The target is a MoaD/ThiS family protein from Moorella.

Target sequence: MRIAVRYLGPASSFSNTASDVLEFDRPVSLQQVLDTITARHNYNFTPPAWALLLEGRGVANENWAGILIEADAEITILPHLSGG

Starting nanobody, numbered sequentially along the chain: QVQLVESGGGLVQAGGSLRLSCAASERISRFEAMGWFRQAPGKEREFVAAISRSGKIKDYADSVKGRFTISRDNNKNTISLQMNSLKPEDTAVYYCAAQDSKHEYDDESAYDHWGQGTQVTVSS

In silico complex, binder last:
Amino acid sequence: MRIAVRYLGPASSFSNTASDVLEFDRPVSLQQVLDTITARHNYNFTPPAWALLLEGRGVANENWAGILIEADAEITILPHLSGG
Amino acid sequence: QVQLVESGGGLVQAGGSLRLSCAASERISRFEAMGWFRQAPGKEREFVAAISRSGKIKDYADSVKGRFTISRDNNKNTISLQMNSLKPEDTAVYYCAAQDSKHEYDDESAYDHWGQGTQVTVSS
Repeated sequence: MRIAVRYLGPASSFSNTASDVLEFDRPVSLQQVLDTITARHNYNFTPPAWALLLEGRGVANENWAGILIEADAEITILPHLSGG
Repeated sequence: QVQLVESGGGLVQAGGSLRLSCAASERISRFEAMGWFRQAPGKEREFVAAISRSGKIKDYADSVKGRFTISRDNNKNTISLQMNSLKPEDTAVYYCAAQDSKHEYDDESAYDHWGQGTQVTVSS
């Protein structure tokens, strides 16, 4: 199973890349994916600074442990919009 | 008019299992997500589980993770909730719901269509 990660705008400065492909041999939680990203880049992409889209859907941090990814998917990490 | 009809509720002993099913009057592939909510007497309705349109993404409330499994069957035009290791605190009316546009899976206000509910009672 492959998870594509896109780091938009300032996020790419903390990952030192515009994208990743992470491989897992079984279904994983969104939290496990974020933990893998943190370990790879030694930086934690969490609110309030960052927002996460999973297959184009915003997902709040408190829900990451409850979300299970069962097939190839795309994650986008971008700066959280703080106003108009 | 979208109609959602739940079935499979009933009385079961603690530790037992039930499988809920939700049939839809329209193709379920048109919804961005479908899910299950539940309401115990005297409590607010709470999120249980949801599944994305593709079936690739599932979301579970902490209280049911590891015990409940949501699934979809496009051929039968249903979603299902397999409930294992049931506890008395799982006693509630269970509602099937569908989301027309992408929103948070656990946001009750984002679900546009609702079933009438099916009672699940877990005895100790």

Every structure and binding outcome here comes from a computed prediction of the interface, not a measurement.

## Mutant 1: E32Y

Problem: The binder's Glu32, in CDR1, makes a backbone hydrogen bond with target Arg57. Is the E32Y mutant predicted to bind worse?

Solution: Yes, far worse, with no reliable pose. An acidic side chain may suit the neighbourhood of a positive arginine better than a bulky ring does.

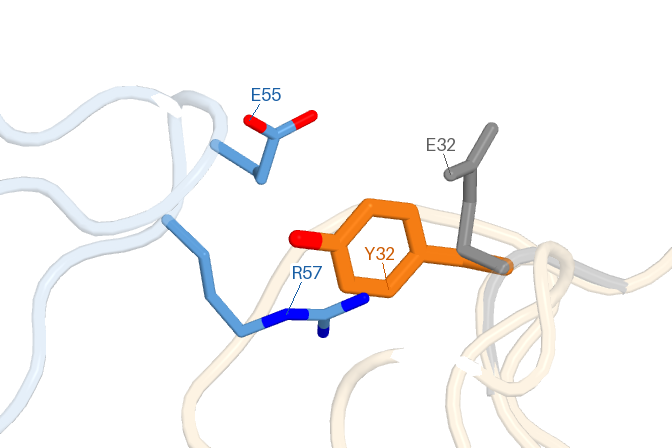
E32Y overlaid on the earlier pose near target Glu55 and Arg57, with the old side chain gray, the new one orange and target residues blue. The close-ups each come from a single predicted structure, whose polar contacts are dashed; the discussion ignores those that don't recur across predictions.

## Mutant 2: E32Y and D106S

Problem: The binder's Asp106, in CDR3, hydrogen-bonds to target Asn63. In the model, does pairing D106S with E32Y tighten or loosen the complex?

Solution: It loosens it greatly, and the pose is again uncertain. E32Y does that alone, so we learn little about serine.

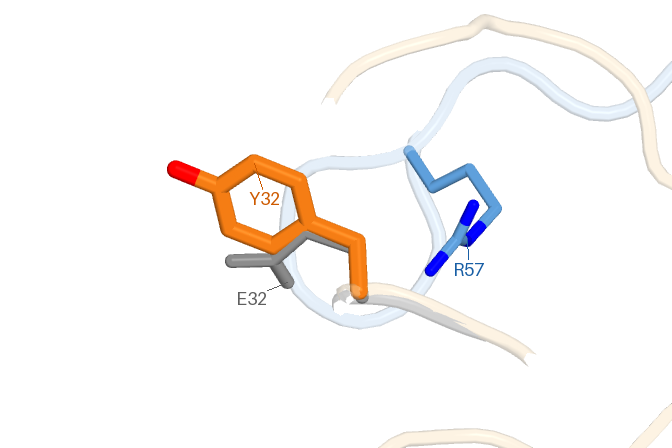
E32Y overlaid on the earlier pose beside target Arg57.

## Mutant 3: K102R

Problem: In CDR3, Lys102 hydrogen-bonds to the backbone of target Glu55 and rests against target Arg57. With K102R, which way would predicted binding move?

Solution: Sharply downward, with no dependable placement. The charge is unchanged, so arginine's broader tip may fit poorly where lysine reaches the backbone.

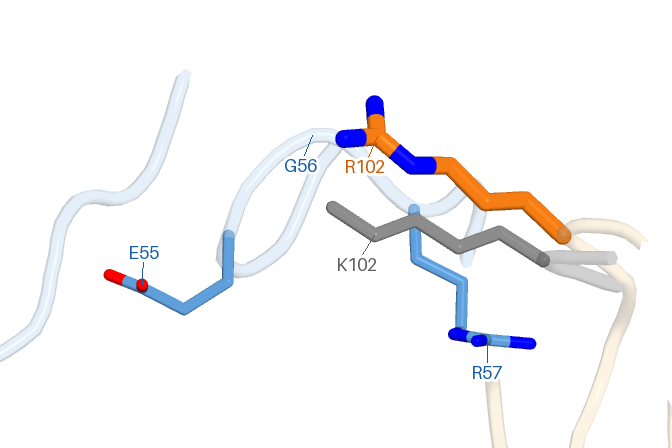
K102R with target Glu55, Gly56 and Arg57.

## Mutant 4: K56F

Problem: Lys56, in CDR2, forms a salt bridge with the target's Glu55, touches its Ala71, and hydrogen-bonds to the backbone of its Glu70 and Asp72. Say we introduce K56F: predicted gain, loss or no real change?

Solution: A large loss, without a trustworthy pose. Phenylalanine offers this acidic patch neither a charge nor a side-chain hydrogen bond, which probably explains the drop.

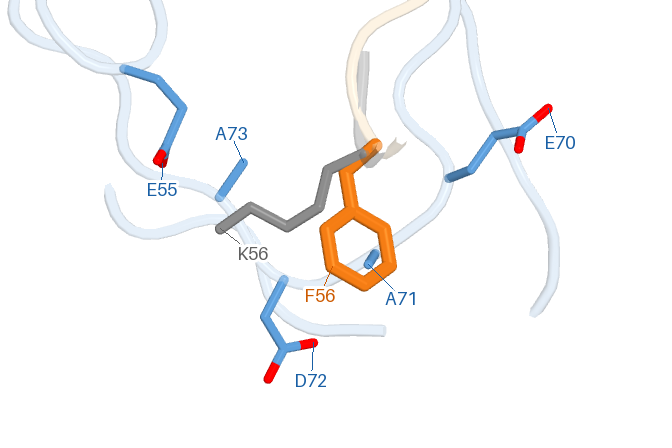
K56F overlaid on the earlier pose near target Glu55, Glu70, Ala71, Asp72 and Ala73.

## Mutant 5: D59Q

Problem: Asp59, in CDR2, lies against target Ile67. Following D59Q, how does predicted binding compare with that of the current lead, still the starting design?

Solution: It is better, and this mutant becomes the current lead. Gln59 touches both Ile67 and Asn63 on the target, although binder Glu104 loses its hold on target Val59 and Ala60. A longer, neutral side chain is plausibly a better neighbour for a hydrophobic isoleucine.

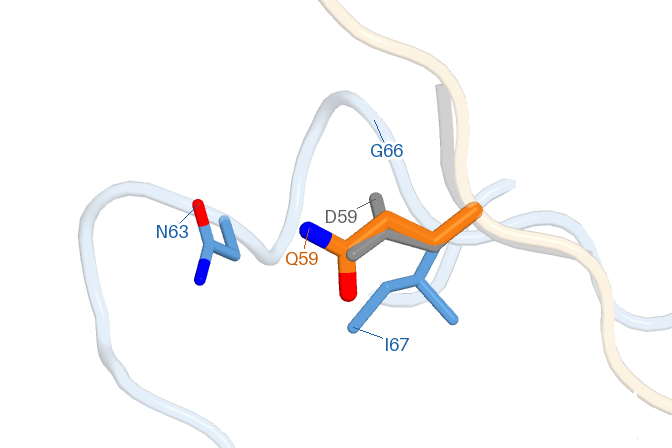
D59Q with target Asn63, Gly66 and Ile67.

## Mutant 6: A33E and K102R

Problem: Ala33, in CDR1, only grazes target Arg57, while Lys102 contacts both that arginine and the target's Glu55 backbone. Is the mutant with A33E and K102R expected to bind worse?

Solution: Yes, much worse. Glu33 gains a salt bridge to Arg57, and binder Tyr105 picks up target Leu54 and Gly58. But Arg102 holds no steady contact, binder Glu32 and Gln99 lose their bonds to Arg57, and Gln59 leaves target Asn63. The new bridge may displace existing partners, though K102R is damaging even alone.

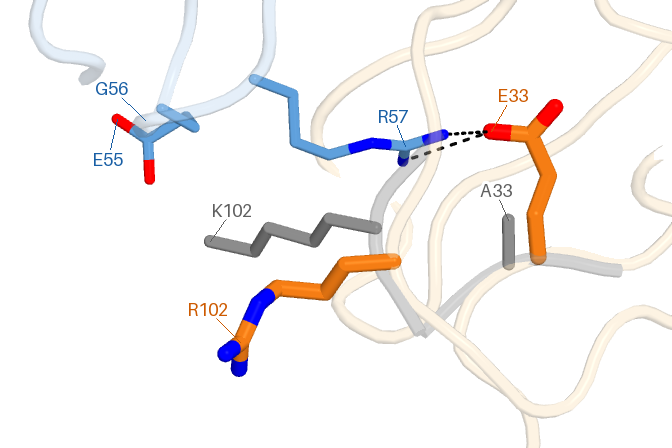
K102R and A33E with target Glu55, Gly56 and Arg57.

## Mutant 7: Y105Q

Problem: Tyr105, in CDR3, lies against target Arg57 and hydrogen-bonds to it. Does Y105Q tighten or loosen the modelled complex?

Solution: It loosens it considerably. Gln105 still touches Arg57 but loses the hydrogen bond. Binder Lys102 gains target Gly56 and Glu104 regains the target's Ala60 backbone, while Gln59 loses target Asn63. Tyrosine's fit against the arginine seems hard to copy with a flexible amide.

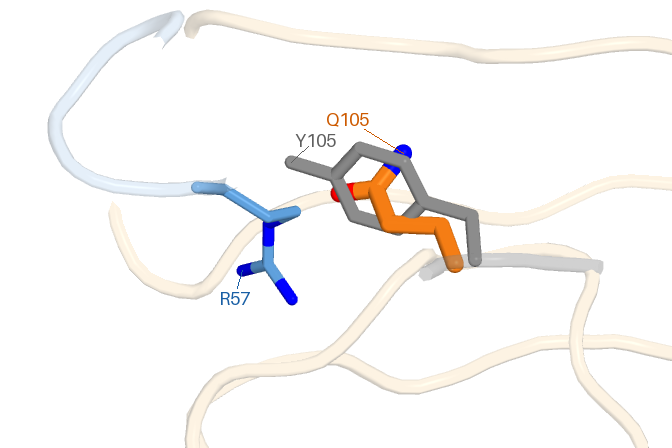
Y105Q beside target Arg57.

## Mutant 8: E104V

Problem: In the current lead, CDR3's Glu104 only brushes target Gly58, Val59, Ala60 and Asn63. If it acquires E104V, where would predicted binding go?

Solution: Steeply down, with no reliable pose. Such light contacts don't explain this, though a branched valine might disturb the loop's shape.

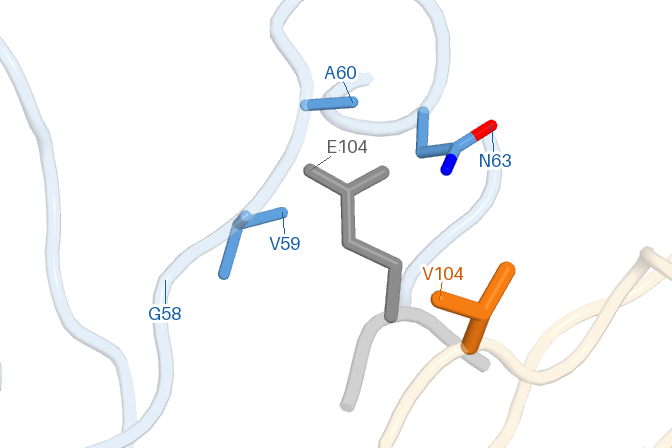
E104V with target Gly58, Val59, Ala60 and Asn63.

## Mutant 9: Y105V

Problem: Say we try Y105V, replacing the tyrosine that covers and hydrogen-bonds to target Arg57. Predicted gain, loss or no real change?

Solution: A large loss. Val105 keeps contact with Arg57 but has no ring or polar tip, suggesting that contact alone is insufficient.

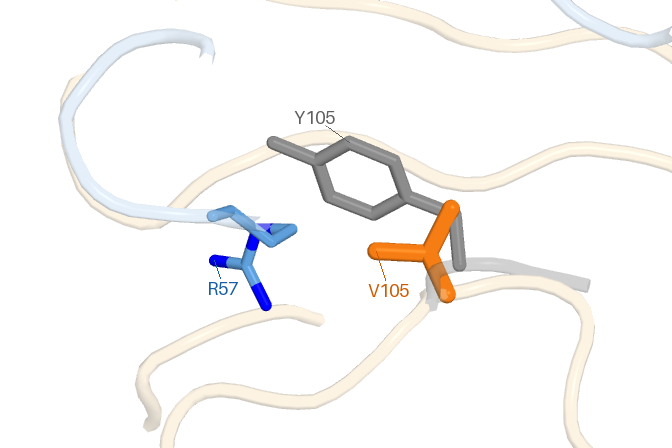
Y105V beside target Arg57.

## Mutant 10: Q99K

Problem: Gln99, in CDR3, hydrogen-bonds to target Arg57. After Q99K, how does predicted binding compare with the current lead's?

Solution: It is far worse, and the model cannot settle on a pose. Lysine's side chain cannot accept a hydrogen bond, and its charge probably repels the arginine.

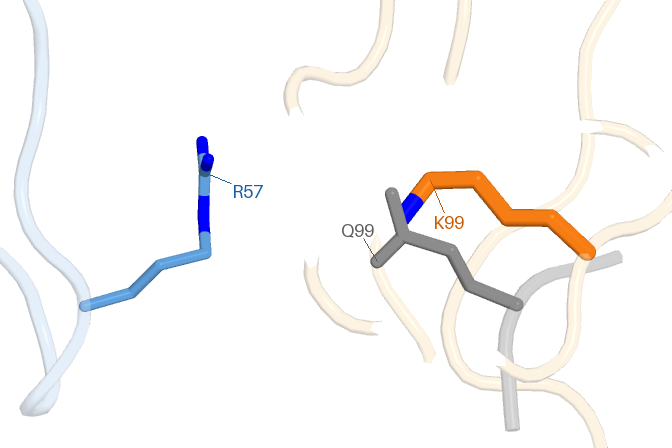
Q99K beside target Arg57.

## Mutant 11: S29D and D100L

Problem: Neither Ser29 in CDR1 nor Asp100 in CDR3 touches the target consistently. Is the mutant with S29D and D100L predicted to bind worse?

Solution: No, better, and both substitutions join D59Q in the current lead. Neither new residue makes a steady contact, so the interface doesn't explain the gain. An effect on loop shape is possible, and neither substitution can be credited separately.

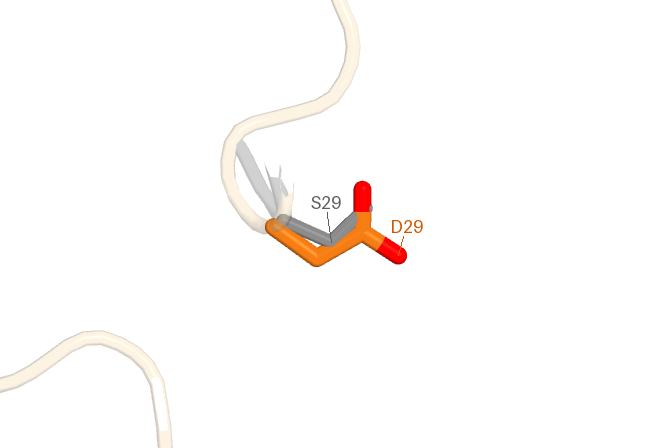
S29D, with no target residue close enough to draw.

## Mutant 12: Y105H

Problem: Y105H puts a different ring where tyrosine touches and hydrogen-bonds to target Arg57. Does the computed complex tighten or loosen?

Solution: It loosens markedly, even though His105 keeps both interactions. Binder Lys102 gains target Gly56, and Gln59 loses target Asn63. The contacts give no clear explanation, but tyrosine's size and reach may matter beyond simply making a hydrogen bond.

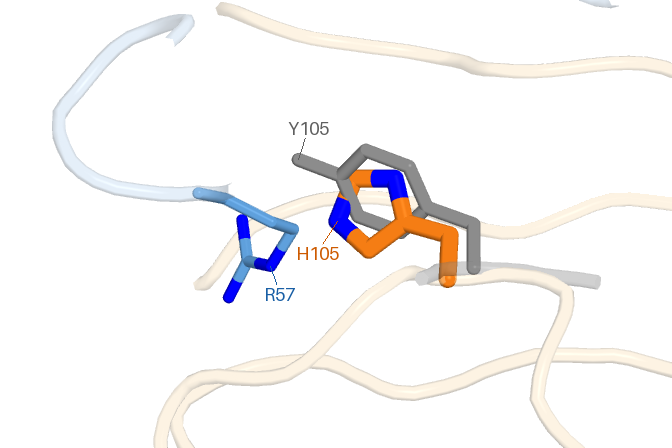
Y105H beside target Arg57.

## Mutant 13: D106N

Problem: The binder's Asp106 hydrogen-bonds to target Asn63. If the current lead takes on D106N, which way would predicted binding move?

Solution: Upward, and the substitution is carried forward. Asn106 keeps the bond. Binder Glu104 now touches target Val59 and hydrogen-bonds to Asn63 and the Ala60 backbone, while Gln59 slips off Asn63. Removing a nearby negative charge while preserving shape may let Glu104 settle against the target.

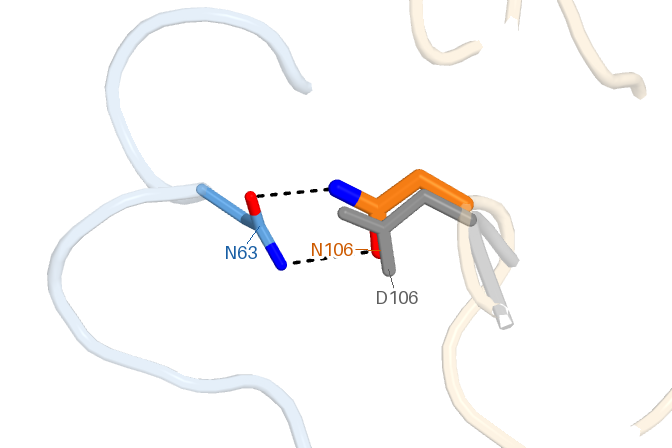
D106N beside target Asn63.

## Mutant 14: N106W

Problem: Say we make N106W, replacing the new asparagine that bonds to target Asn63. Does the model show a gain, a loss or no real change?

Solution: A large loss. Trp106 hardly reaches Asn63, and binder Glu104 also loses its bond there, although Gln59 now touches and hydrogen-bonds to that residue. Tryptophan is probably too bulky for this small polar network.

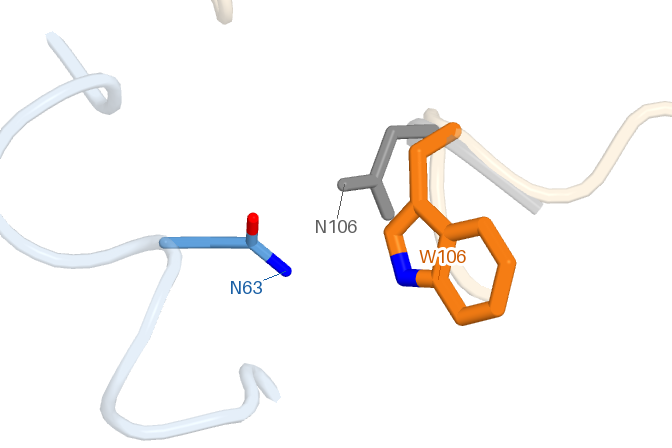
N106W beside target Asn63.

## Mutant 15: K58Y and Y105S

Problem: Lys58, in CDR2, pairs backbones with target Leu68 and lies along target Glu70, forming a salt bridge. Tyr105 holds target Arg57. With K58Y and Y105S, how does predicted binding compare with the current lead's?

Solution: It is far worse, with no credible pose. The mutant gives up both a charge pair and the ring against Arg57, and either could be responsible.

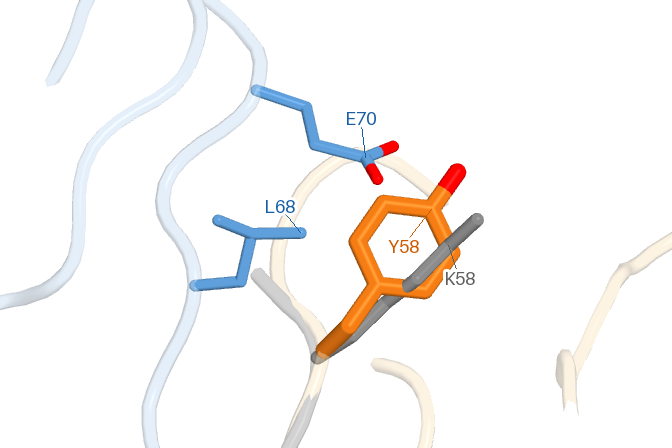
K58Y overlaid on the earlier pose near target Leu68 and Glu70.

## Mutant 16: Q59I and Y105R

Problem: Gln59 rests on target Ile67, and Tyr105 on target Arg57. Is the mutant with Q59I and Y105R expected to bind worse?

Solution: Yes, much worse, and its placement is uncertain. Arg105 would put like charges together, a plausible cause, but the isoleucine's contribution is unknown.

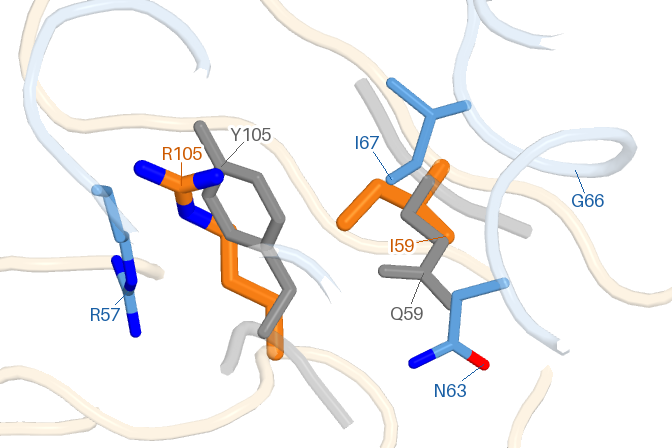
Q59I and Y105R with target Arg57, Asn63, Gly66 and Ile67.

## Mutant 17: Y105F and N106I

Problem: Tyr105 and Asn106 hydrogen-bond to target Arg57 and Asn63, respectively. In the model, do Y105F and N106I tighten or loosen the complex?

Solution: They loosen it greatly. Phe105 still lies against Arg57, Ile106 merely skims Asn63, and binder Ile57 gains contact with target Glu55. Losing both hydrogen bonds is a likely cause, though the two effects can't be separated.

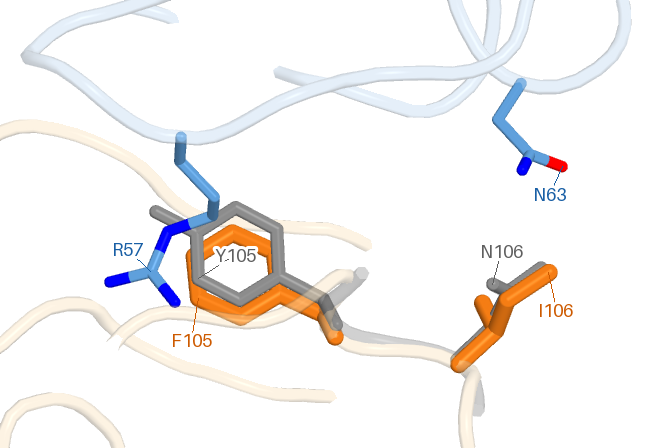
Y105F and N106I with target Arg57 and Asn63.

## Mutant 18: K58A and Q99W

Problem: Lys58 engages target Leu68 and Glu70, and Gln99 bonds to target Arg57. With K58A and Q99W, where would predicted binding go?

Solution: Far downward, with no dependable pose. Alanine cannot form the salt bridge, and tryptophan may crowd Arg57. Either could account for the result.

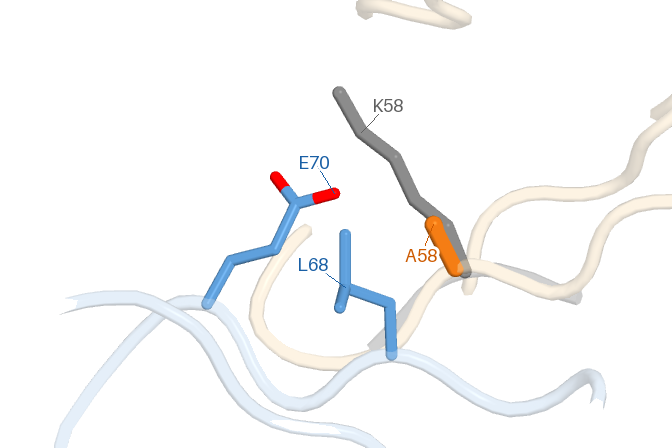
K58A overlaid on the earlier pose near target Leu68 and Glu70.

## What this target wants

The best design is mutant 13, carrying S29D, D59Q, D100L and D106N. It is predicted to bind far better than the starting nanobody, with a confidently modelled interface.

Final sequence: QVQLVESGGGLVQAGGSLRLSCAASERIDRFEAMGWFRQAPGKEREFVAAISRSGKIKQYADSVKGRFTISRDNNKNTISLQMNSLKPEDTAVYYCAAQLSKHEYNDESAYDHWGQGTQVTVSS

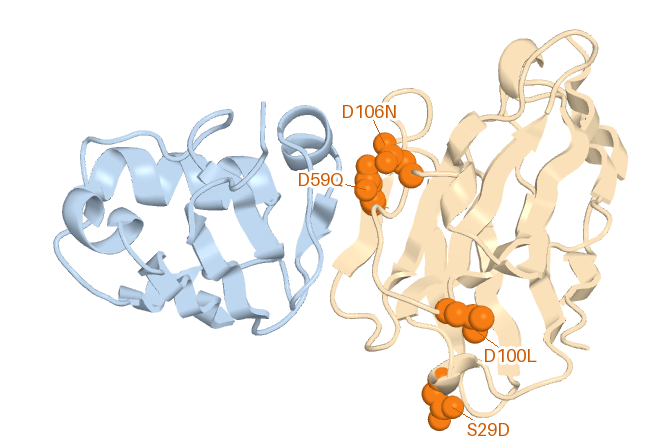
The final complex, with the target pale blue, the binder pale orange and the substituted side chains as orange spheres.

The predictions favor preserving the binder residues around target Arg57: acidic Glu32, neutral polar Gln99, slender Lys102 and aromatic Tyr105, along with the backbone bond from His103. Avoid adding bulk or positive charge there. Even histidine at 105 and arginine at 102 fare far worse in the model.

Along CDR2, they favor Lys56 facing the target's acidic Glu55, and probably Lys58 facing its Glu70, although Lys58 is never changed alone. Binder Ile57 supplies hydrophobic contact with target Leu54 and Ile69, while framework Tyr60 and Lys65 bond to the target backbone. These three are untested.

Near target Ile67 and Asn63, the predictions favor neutral amides over aspartates at binder positions 59 and 106, with Glu104 retained. Keep Asp29 and Leu100 as a pair, since their predicted benefit is only seen together, and avoid trading the interface's polar side chains for hydrophobic ones.